Reshaping an antibody against a phage protein

The target was a TMhelix containing protein from unclassified Caudoviricetes, possibly a single domain of it: MPNGINQQEKEYFFRVTVVVAKAYAGITSEYQHHYNGTYTHTSDGYFSGKTAYNGFIDWVTERYGQDGTMIVKTFNLI

The starting binder was this antibody Fv: VH: EVQLLQSGAELVRPGALVKLSCKASGFIFTDLDIHWVKQRPEQGLEWFGWIDQKRRATIYDPKFQGKASITADTSSNTAYLQLSSLTSEDTAVYYCAGTPTKGDGRYYWGQGTSVTVSS VL: DVLMTQTPLSLPVSLGDQASISCRSSQSAVLSDGNTPFEWYLQKPGQSPKLLIYKVSNRDSGVPDRFSGSGSGTDFTLKISRVEAEDLGVYYCFQFIALQTTFGGGTKLEIK

Here is the predicted structure of the unmutated complex.
Amino acid sequence: MPNGINQQEKEYFFRVTVVVAKAYAGITSEYQHHYNGTYTHTSDGYFSGKTAYNGFIDWVTERYGQDGTMIVKTFNLI
Amino acid sequence: EVQLLQSGAELVRPGALVKLSCKASGFIFTDLDIHWVKQRPEQGLEWFGWIDQKRRATIYDPKFQGKASITADTSSNTAYLQLSSLTSEDTAVYYCAGTPTKGDGRYYWGQGTSVTVSS
Amino acid sequence: DVLMTQTPLSLPVSLGDQASISCRSSQSAVLSDGNTPFEWYLQKPGQSPKLLIYKVSNRDSGVPDRFSGSGSGTDFTLKISRVEAEDLGVYYCFQFIALQTTFGGGTKLEIK
Repeated sequence: MPNGINQQEKEYFFRVTVVVAKAYAGITSEYQHHYNGTYTHTSDGYFSGKTAYNGFIDWVTERYGQDGTMIVKTFNLI
Repeated sequence: EVQLLQSGAELVRPGALVKLSCKASGFIFTDLDIHWVKQRPEQGLEWFGWIDQKRRATIYDPKFQGKASITADTSSNTAYLQLSSLTSEDTAVYYCAGTPTKGDGRYYWGQGTSVTVSS
Repeated sequence: DVLMTQTPLSLPVSLGDQASISCRSSQSAVLSDGNTPFEWYLQKPGQSPKLLIYKVSNRDSGVPDRFSGSGSGTDFTLKISRVEAEDLGVYYCFQFIALQTTFGGGTKLEIK
């Protein structure tokens, strides 16, 4: 159990573009999908923006199984 | 079995703000992703965002940025949709749909909340 | 954006007919793990959508075997082998792709 006294939660606003290249009827097309949202990162007293960013990237790319390249336009502490 | 109970119908004026609720039961609340879907009269279904409750993260369709705010309260097992600056285009039934974060991809739907924006 | 084109918009039938509904996605629904999160829903007036088919071809519990789903890539089909009165309503295709859910425009199955 992490030490709750030193636990911090920090909320980030993000904007991302997911670029997907897919073959369709013999033609390769590139699609861009744009999203924004919020992401909360929890730390055990030691905080690093790189650690929060890496956690966000892992969540977005692996949790929902997205094909493609993600371009992070914005990742700002709120 | 997952059950979602939504708040009652709303009749509101243009420019107003409304907050709709979606209470979940029959599953661990934080293990549900909650999606919100809009259906205008005589129209199809339109998704506009969802929340991953375990990560406390949201994703919105940018077309709804500034219109919709999706939140959740784990102490009451309730997800919320706040709609602001209401216009007649916001008159619709709003559904919440929950899906387990790890499961077979099935969505469990609430009964819908009718919002009518009228002057 | 992902577009889901559903045809026909209206499908008049007689009871006992076979019905077929098509859905085409502008983008492939197959994820990197090989799964296809593609579903079919039926919505009756005044009700929320009810799941019929998930993962392209799997019937949800309690859905009669006269419903079948098929397809791959960008093209998907729902078939009803013998239409009954309880099958009338609006059918929607649905998928989760590119971090969002997308619905087709709907097909109204109705008595001619």

H: marks the heavy chain and L: the light, each numbered sequentially rather than by an antibody scheme. Residues without a prefix belong to the target. Every structure and binding change here was computed, not observed.

The site combined an exposed strand with a helix. CDR-H2 and the adjoining framework paired backbone to backbone with Asn36 and Thr38. On the helix, CDR-H2 covered Trp59, while H:Asp33 and H:Asp52 formed salt bridges with Arg63. CDR-L3 gathered around His33, Tyr35 and Tyr64. This design was the first incumbent, meaning the best so far, and each variant was built on whichever design held that place.

The first variant combined L:p.Ser32Thr and L:p.Gln100Tyr. The serine's backbone had hydrogen-bonded to Asp67, and the glutamine had rested against Tyr35. Following these mutations, the binder was predicted to bind less tightly, and both were dropped. The variant could not be placed reliably on the target, so no contacts explained the loss.

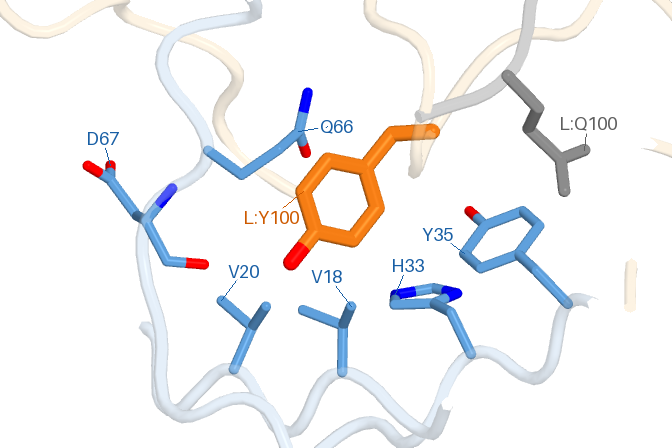
L:p.Gln100Tyr is overlaid near His33 and Tyr35, with the old side chain gray, the new one orange and target residues blue. These views use one predicted model apiece and draw its polar contacts as dashes; the discussion ignores those that don't recur across predictions.

Next came H:p.Ala57Leu, at an alanine touching Tyr39 and Trp59, and L:p.Leu99Met, at a leucine touching Tyr35 and Tyr64. For this pair, the model expected binding to fall, and the incumbent stayed. The binding geometry was uncertain, leaving the cause open.

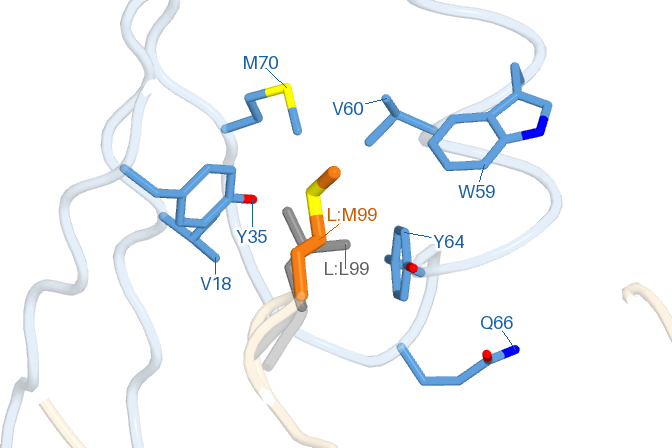
L:p.Leu99Met is shown with Tyr35, Trp59, Val60 and Tyr64.

H:p.Thr58Leu, L:p.Ser32Gly and L:p.Phe96Leu came together. The threonine had hydrogen-bonded to Thr38 through both backbone and side chain, the serine's backbone had bonded to Asp67, and the phenylalanine had no steady partner. What they produced was weaker predicted binding, and none was kept. No trustworthy complex emerged, although leucine lacks the hydroxyl that threonine had offered Thr38, a possible cost.

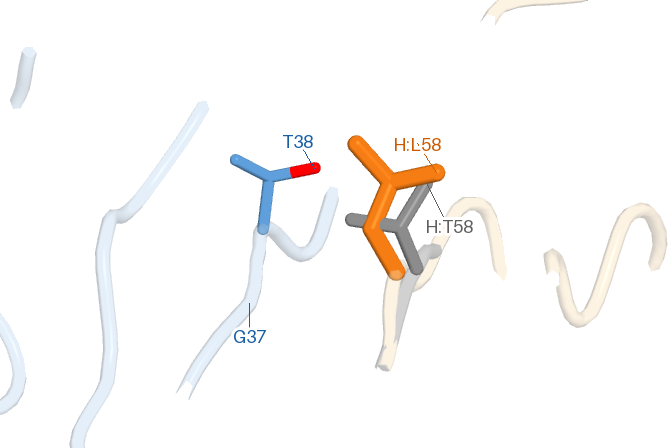
H:p.Thr58Leu is overlaid beside Gly37 and Thr38.

In CDR-L1, L:p.Val30Glu replaced a valine without lasting contacts, and L:p.Leu31His a leucine that grazed Asp67. Should these be adopted, the model said, the target would be held far more tightly. This became the incumbent. The backbone of L:Glu30 now hydrogen-bonded to Lys22, which L:His31 brushed. Polar residues may have suited the lysine's surroundings better than greasy ones, but such modest contacts hardly explained so large a gain.

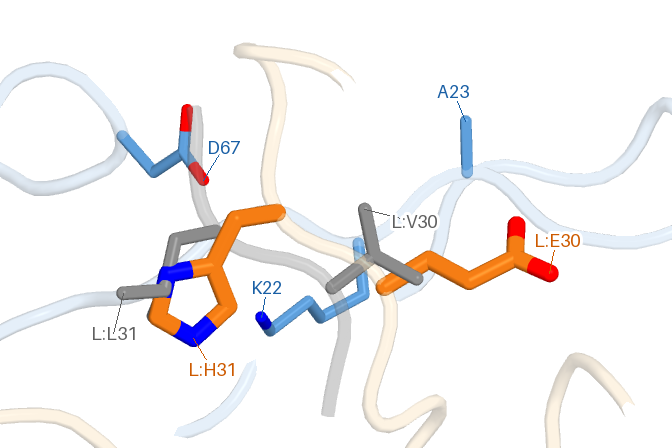
L:p.Leu31His and L:p.Val30Glu are overlaid near Lys22, Ala23 and Asp67.

Then came H:p.Asp52Gln, L:p.Ser28Leu and L:p.His31Arg. The aspartate had engaged Trp59 and Arg63, while the serine had skimmed Lys22 and Tyr24, and the histidine Lys22. Following these changes, a looser hold was predicted, and the incumbent stood. L:Leu28 lay against Lys22 and Tyr24, and L:Arg31 reached Asp67 and the Arg63 backbone. Neutral H:Gln52 kept Trp59 but lost the salt bridge, and H:Trp50 also left Arg63. Those losses may have outweighed the additions.

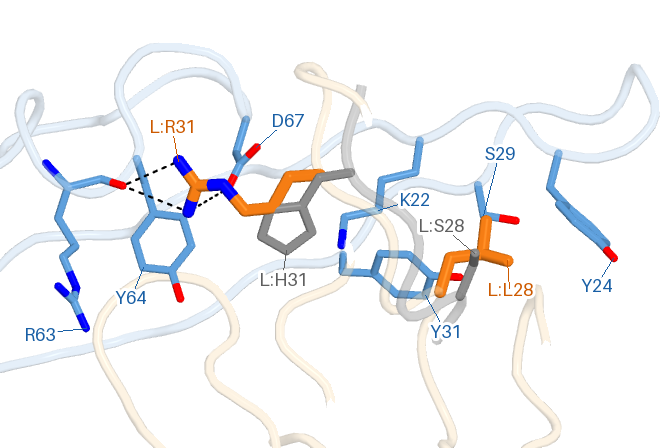
L:p.His31Arg and L:p.Ser28Leu appear with Lys22, Tyr24, Arg63 and Asp67.

H:p.Ala57Ser changed the alanine against Tyr39 and Trp59, alongside L:p.Asp33Asn and L:p.Pro37Tyr at positions without steady contacts. For this trio, the model expected binding to rise, and all were carried forward. H:Ser57 kept both aromatic neighbours and hydrogen-bonded to the Thr40 backbone, although H:Arg56 lost its backbone pairing there. The new light-chain residues still had no regular partners, but L:Ser28 and L:Ser32 gained backbone bonds to Gln66 and Gly65, respectively. The small hydroxyl, a resettled CDR-L1, or both could have helped.

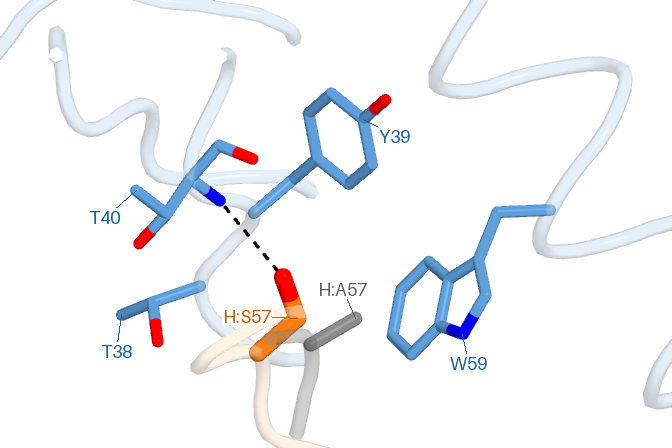
H:p.Ala57Ser is shown with Tyr39, Thr40 and Trp59.

The next variant carried H:p.Arg55Lys, H:p.Ser57Phe and L:p.His31Tyr. The arginine had touched Trp59 and paired with Glu62, the serine had bonded to Thr40, and the histidine had leaned on Gly65. What these produced in the model was weaker binding, so they were discarded. H:Phe57 added Phe14 and Phe56 as neighbours, and L:Tyr31 kept Gly65. H:Lys55 kept only Trp59. Extra aromatic packing apparently did not repay the lost salt bridge and hydroxyl bond.

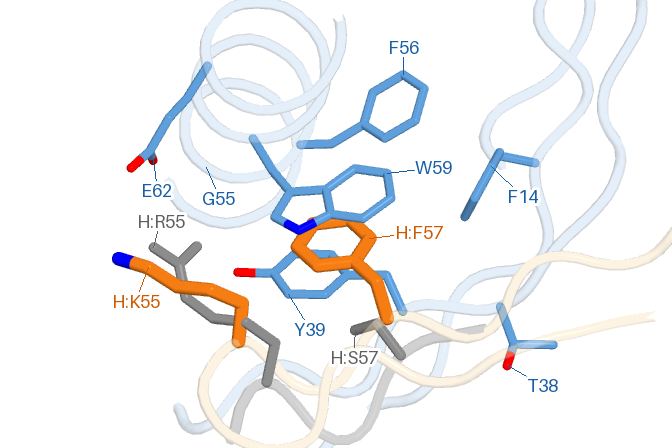
H:p.Ser57Phe and H:p.Arg55Lys appear among Phe14, Tyr39, Phe56, Trp59 and Glu62.

H:p.Asp33Pro replaced a salt-bridge partner of Arg63, and L:p.Ala98Ile an alanine that touched Tyr64 and bonded through its backbone to Tyr35. Were these adopted, the target was expected to be held more weakly, and neither was retained. L:Ile98 spread across Val18, Val20, His33, Tyr35 and Tyr64, but H:Pro33 made no stable contact. Again, removing an acid from Arg63 plausibly cost more than hydrophobic contact returned.

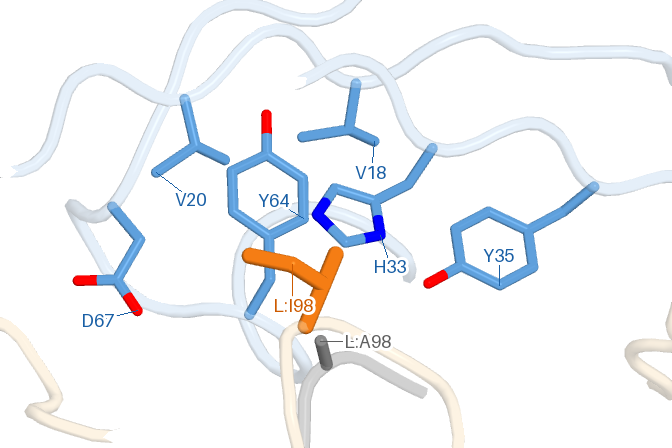
L:p.Ala98Ile is shown with Val18, Val20, His33, Tyr35 and Tyr64.

L:p.His31Thr and L:p.Ile97Leu altered residues resting on Gly65 and Gln66, respectively. Following these mutations, the binder was predicted to bind far less tightly, and the incumbent remained. L:Thr31 met Asp67 instead, L:Leu97 only grazed that residue, and L:Ser32 stopped leaning on Gly65. This suggested a poorer fit along the loop after the target's helix.

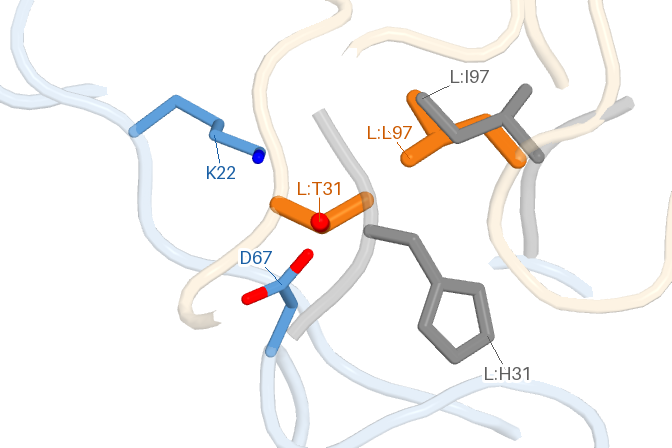
L:p.His31Thr and L:p.Ile97Leu are overlaid near Lys22 and Asp67.

H:p.Gln53Pro, L:p.Phe96Leu and L:p.Thr101Ile followed. The phenylalanine had brushed Arg63, and the others had no consistent contact. For these, the model expected binding to rise, making this the incumbent. None of the new residues touched the target steadily. Elsewhere, H:Trp50 gained Trp59 and H:Thr101 gained Arg63, while CDR-L1 lost hydrogen bonds to Gln66 and H:Arg55 approached the like-charged Arg63. The benefit was presumably indirect, perhaps through loop shape.

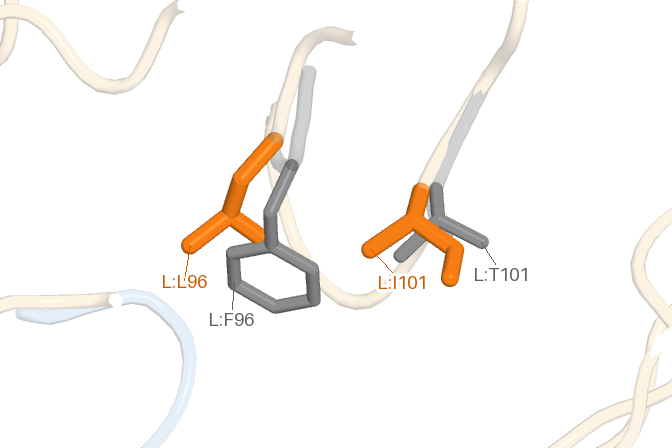
L:p.Phe96Leu and L:p.Thr101Ile are overlaid, with no target residue near enough to draw.

Another variant joined H:p.Ser57Ala, H:p.Thr101Ala and L:p.Gln100Tyr. The serine had bonded to Thr40, the threonine had touched Arg63, and the glutamine had hydrogen-bonded to Tyr35. What they produced was much weaker predicted binding, and all were rejected. H:Ala57 and L:Tyr100 preserved packing but lost those hydrogen bonds, H:Ala101 scarcely reached Arg63, and H:Trp47 and H:Pro62 came off Tyr35. Several small losses probably added up.

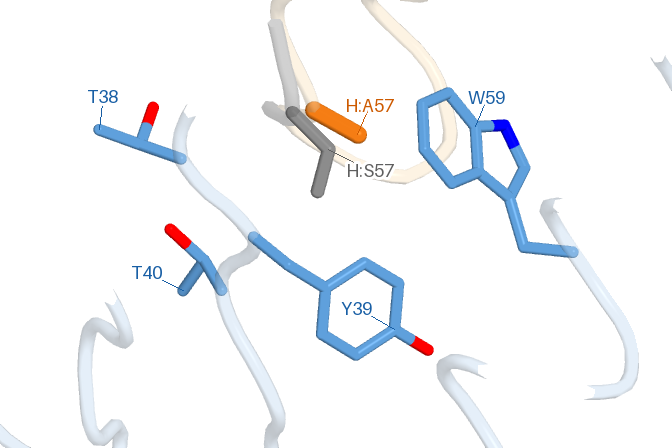
H:p.Ser57Ala appears beside Tyr39, Thr40 and Trp59.

Next were H:p.Ser57Tyr, L:p.Ser32Trp and L:p.Leu99Ile. H:Ser57 had contacted Tyr39, Thr40 and Trp59, L:Ser32 had skimmed Gly65 through Asp67, and the leucine had nestled among Tyr35, Val60, Arg63 and Tyr64. Should these be adopted, the modelled hold would be weaker, so the incumbent stayed. H:Tyr57 reached Phe14 and Phe56 but gave up Thr40 and Trp59, while L:Trp32 lay on Tyr64, Gly65 and Asp67. L:Ile99 traded Val60 and Arg63 for Trp59 and Met70 and lost a backbone bond to Tyr35. The new contacts seemed a poor exchange for the old.

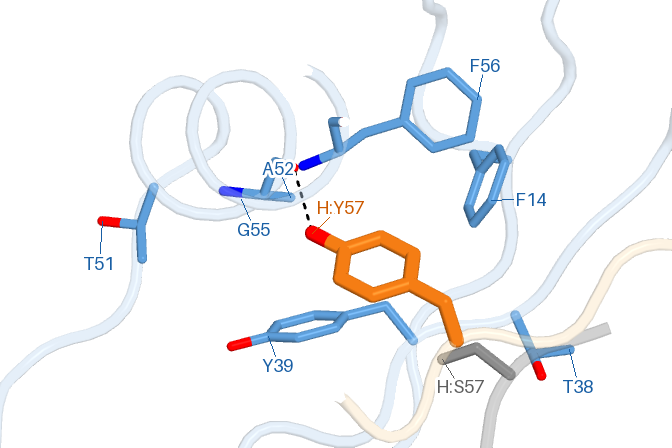
H:p.Ser57Tyr is shown with Phe14, Tyr39, Ala52, Gly55 and Phe56.

In CDR-L3, L:p.Ile97His, L:p.Ala98Arg and L:p.Leu99Asp rewrote a stretch that had covered Val18, His33, Tyr35, Val60, Arg63 and Tyr64. Following this, far looser binding was predicted, and the variant was set aside. L:Arg98 formed a salt bridge with Asp67, but L:His97 hardly met His33, and L:Asp99 kept only Tyr64. Charges are costly to strip of water, and they probably suited this largely hydrophobic patch badly.

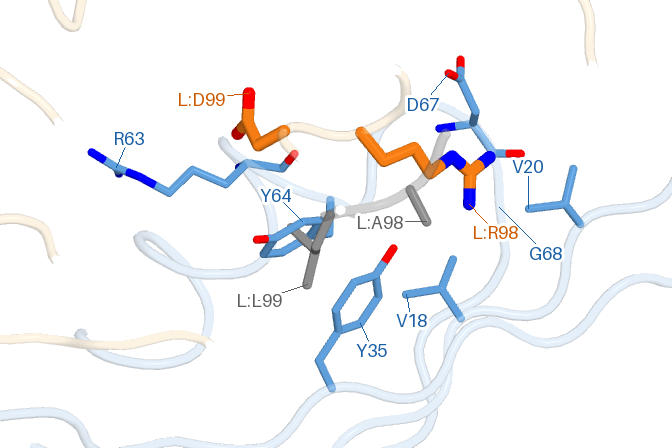
L:p.Ala98Arg and L:p.Leu99Asp appear with Val20, Tyr35, Tyr64 and Asp67.

H:p.Ser57Ala was then combined with L:p.Glu30Val and L:p.His31Asp. The serine had bonded to Thr40, the glutamate's backbone to Lys22, and the histidine to the Tyr64 backbone while touching Gly65 and Asp67. For this set, the model expected binding to fall, and nothing was kept. The antibody sat differently, with H:Ala57 on Ile57, L:Asp31 on Tyr46 and Ser48, and L:Val30 unengaged. An acid near Asp67 may have disfavoured the earlier arrangement, though the shift obscured individual effects.

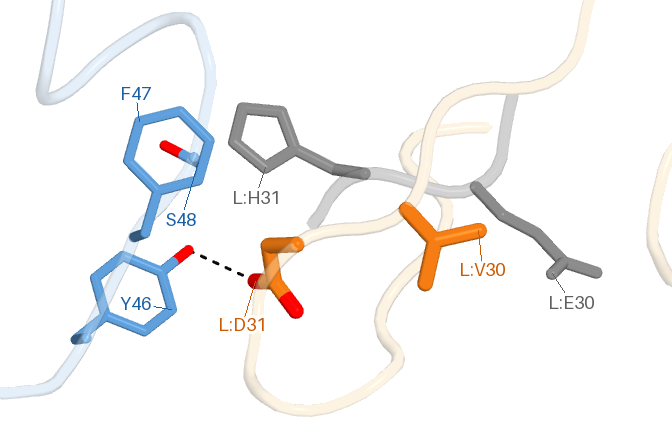
L:p.His31Asp and L:p.Glu30Val are overlaid near Tyr46, Phe47 and Ser48.

H:p.Asp33Ile, H:p.Trp50Phe and L:p.Ile97Thr changed an aspartate paired with Arg63, a tryptophan against Trp59 and Arg63, and an isoleucine on His33. What they produced was essentially unaltered predicted binding, and the incumbent kept its place. H:Ile33 and H:Phe50 both lay against Arg63, and L:Thr97 retained His33. Yet the salt bridges to Arg63 were gone, including that from H:Asp52. Packing around the arginine could apparently substitute for charge pairing, which tempered the earlier lesson.

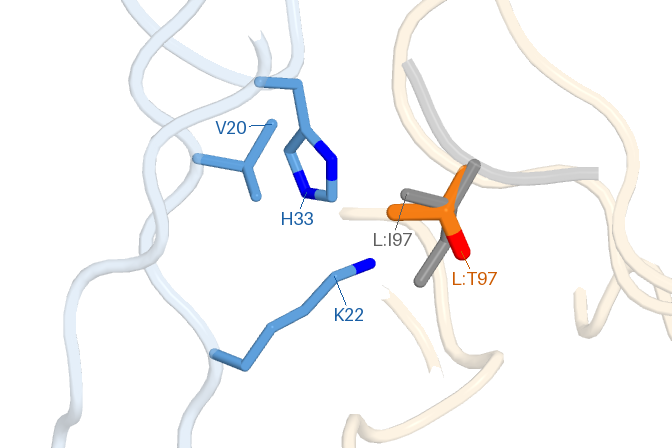
L:p.Ile97Thr is shown with Val20, Lys22 and His33.

In CDR-H2 came H:p.Arg55Ile, H:p.Arg56Leu and H:p.Ser57Tyr. The arginines had formed salt bridges with Glu62 and Glu9, respectively, and the serine had bonded to Thr40. Were these adopted, the target was predicted to be held far more weakly, so they were dropped. No dependable placement was found. Removing both charges while enlarging H:Ser57 was a plausible but unconfirmed cause.

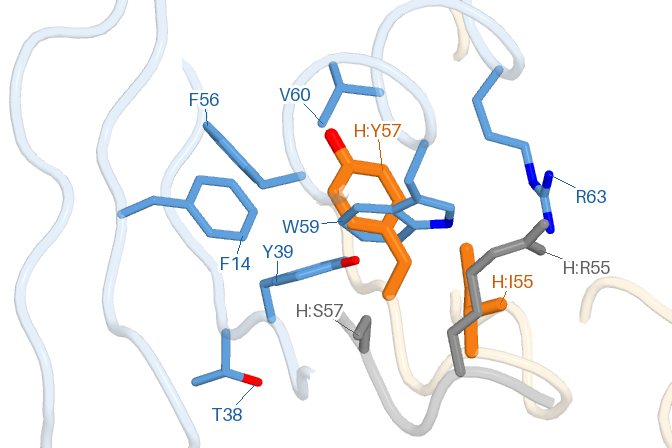
H:p.Ser57Tyr and H:p.Arg55Ile are overlaid near Phe14, Tyr39, Trp59 and Arg63.

H:p.Ile59Val shortened a side chain touching Phe14, Tyr35 and Trp59, and L:p.Ser28Thr added a methyl to one touching Lys22. Following these mutations, the binder was expected to bind about as tightly as the incumbent, which stayed. H:Val59 lost only Phe14, and L:Thr28 kept Lys22, suggesting that the reach to Phe14 was dispensable.

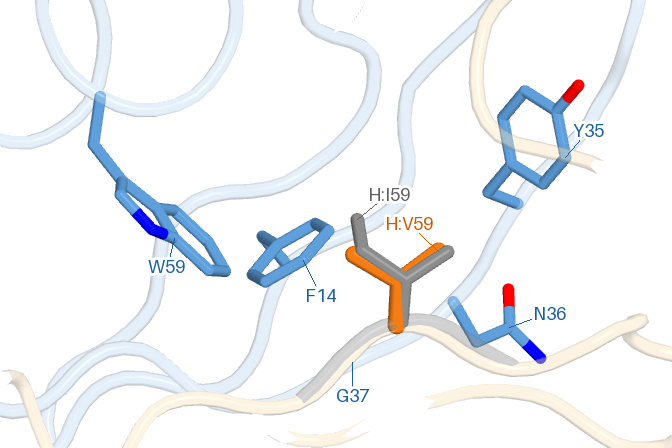
H:p.Ile59Val appears with Phe14, Tyr35 and Trp59.

The best design overall therefore carried H:p.Gln53Pro, H:p.Ala57Ser, L:p.Val30Glu, L:p.Leu31His, L:p.Asp33Asn, L:p.Pro37Tyr, L:p.Phe96Leu and L:p.Thr101Ile. It was predicted to bind far more tightly than the start, through a confidently modelled interface.

Its sequence was: VH: EVQLLQSGAELVRPGALVKLSCKASGFIFTDLDIHWVKQRPEQGLEWFGWIDPKRRSTIYDPKFQGKASITADTSSNTAYLQLSSLTSEDTAVYYCAGTPTKGDGRYYWGQGTSVTVSS VL: DVLMTQTPLSLPVSLGDQASISCRSSQSAEHSNGNTYFEWYLQKPGQSPKLLIYKVSNRDSGVPDRFSGSGSGTDFTLKISRVEAEDLGVYYCFQLIALQITFGGGTKLEIK

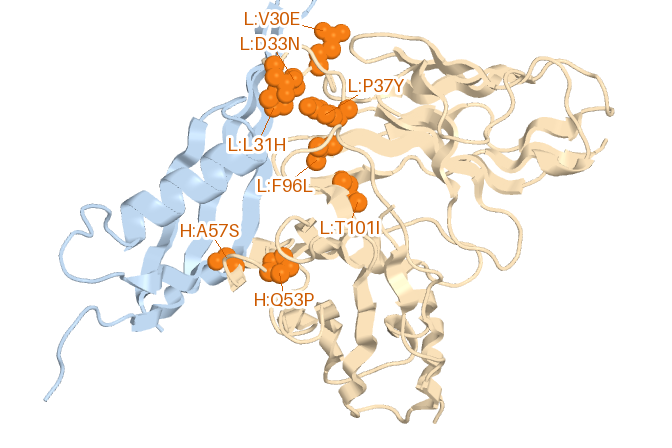
The whole final complex shows the target pale blue, the binder pale orange, and side chains differing from the start as orange spheres.

So what did this target want? Mutations always came in groups, so single-position preferences remained inferences. Along the strand, the predictions favored backbone pairing from H:Thr58 and H:Tyr60, with a small hydroxyl at H:Ser57 reaching Thr40. Around it, they favored positive H:Arg55 and H:Arg56 facing Glu62 and Glu9, and a branched hydrophobe at H:Ile59 against Tyr35 and Trp59. Arg63 was enclosed by H:Asp33, H:Trp50, H:Asp52 and H:Thr101, although a more hydrophobic surround fared about equally well.

On the light chain, the predictions favored nonpolar L:Ala98 and L:Leu99 at the Tyr35 patch, hydrogen-bonding L:Gln100 beside them, and polar L:Glu30 and L:His31 toward Lys22 and the helix's end. They went against variants with bulk in place of H:Ser57, charges in CDR-L3's hydrophobic stretch, or replacements for L:His31. Added contact alone was a poor guide, since it often came at the expense of interactions already in place.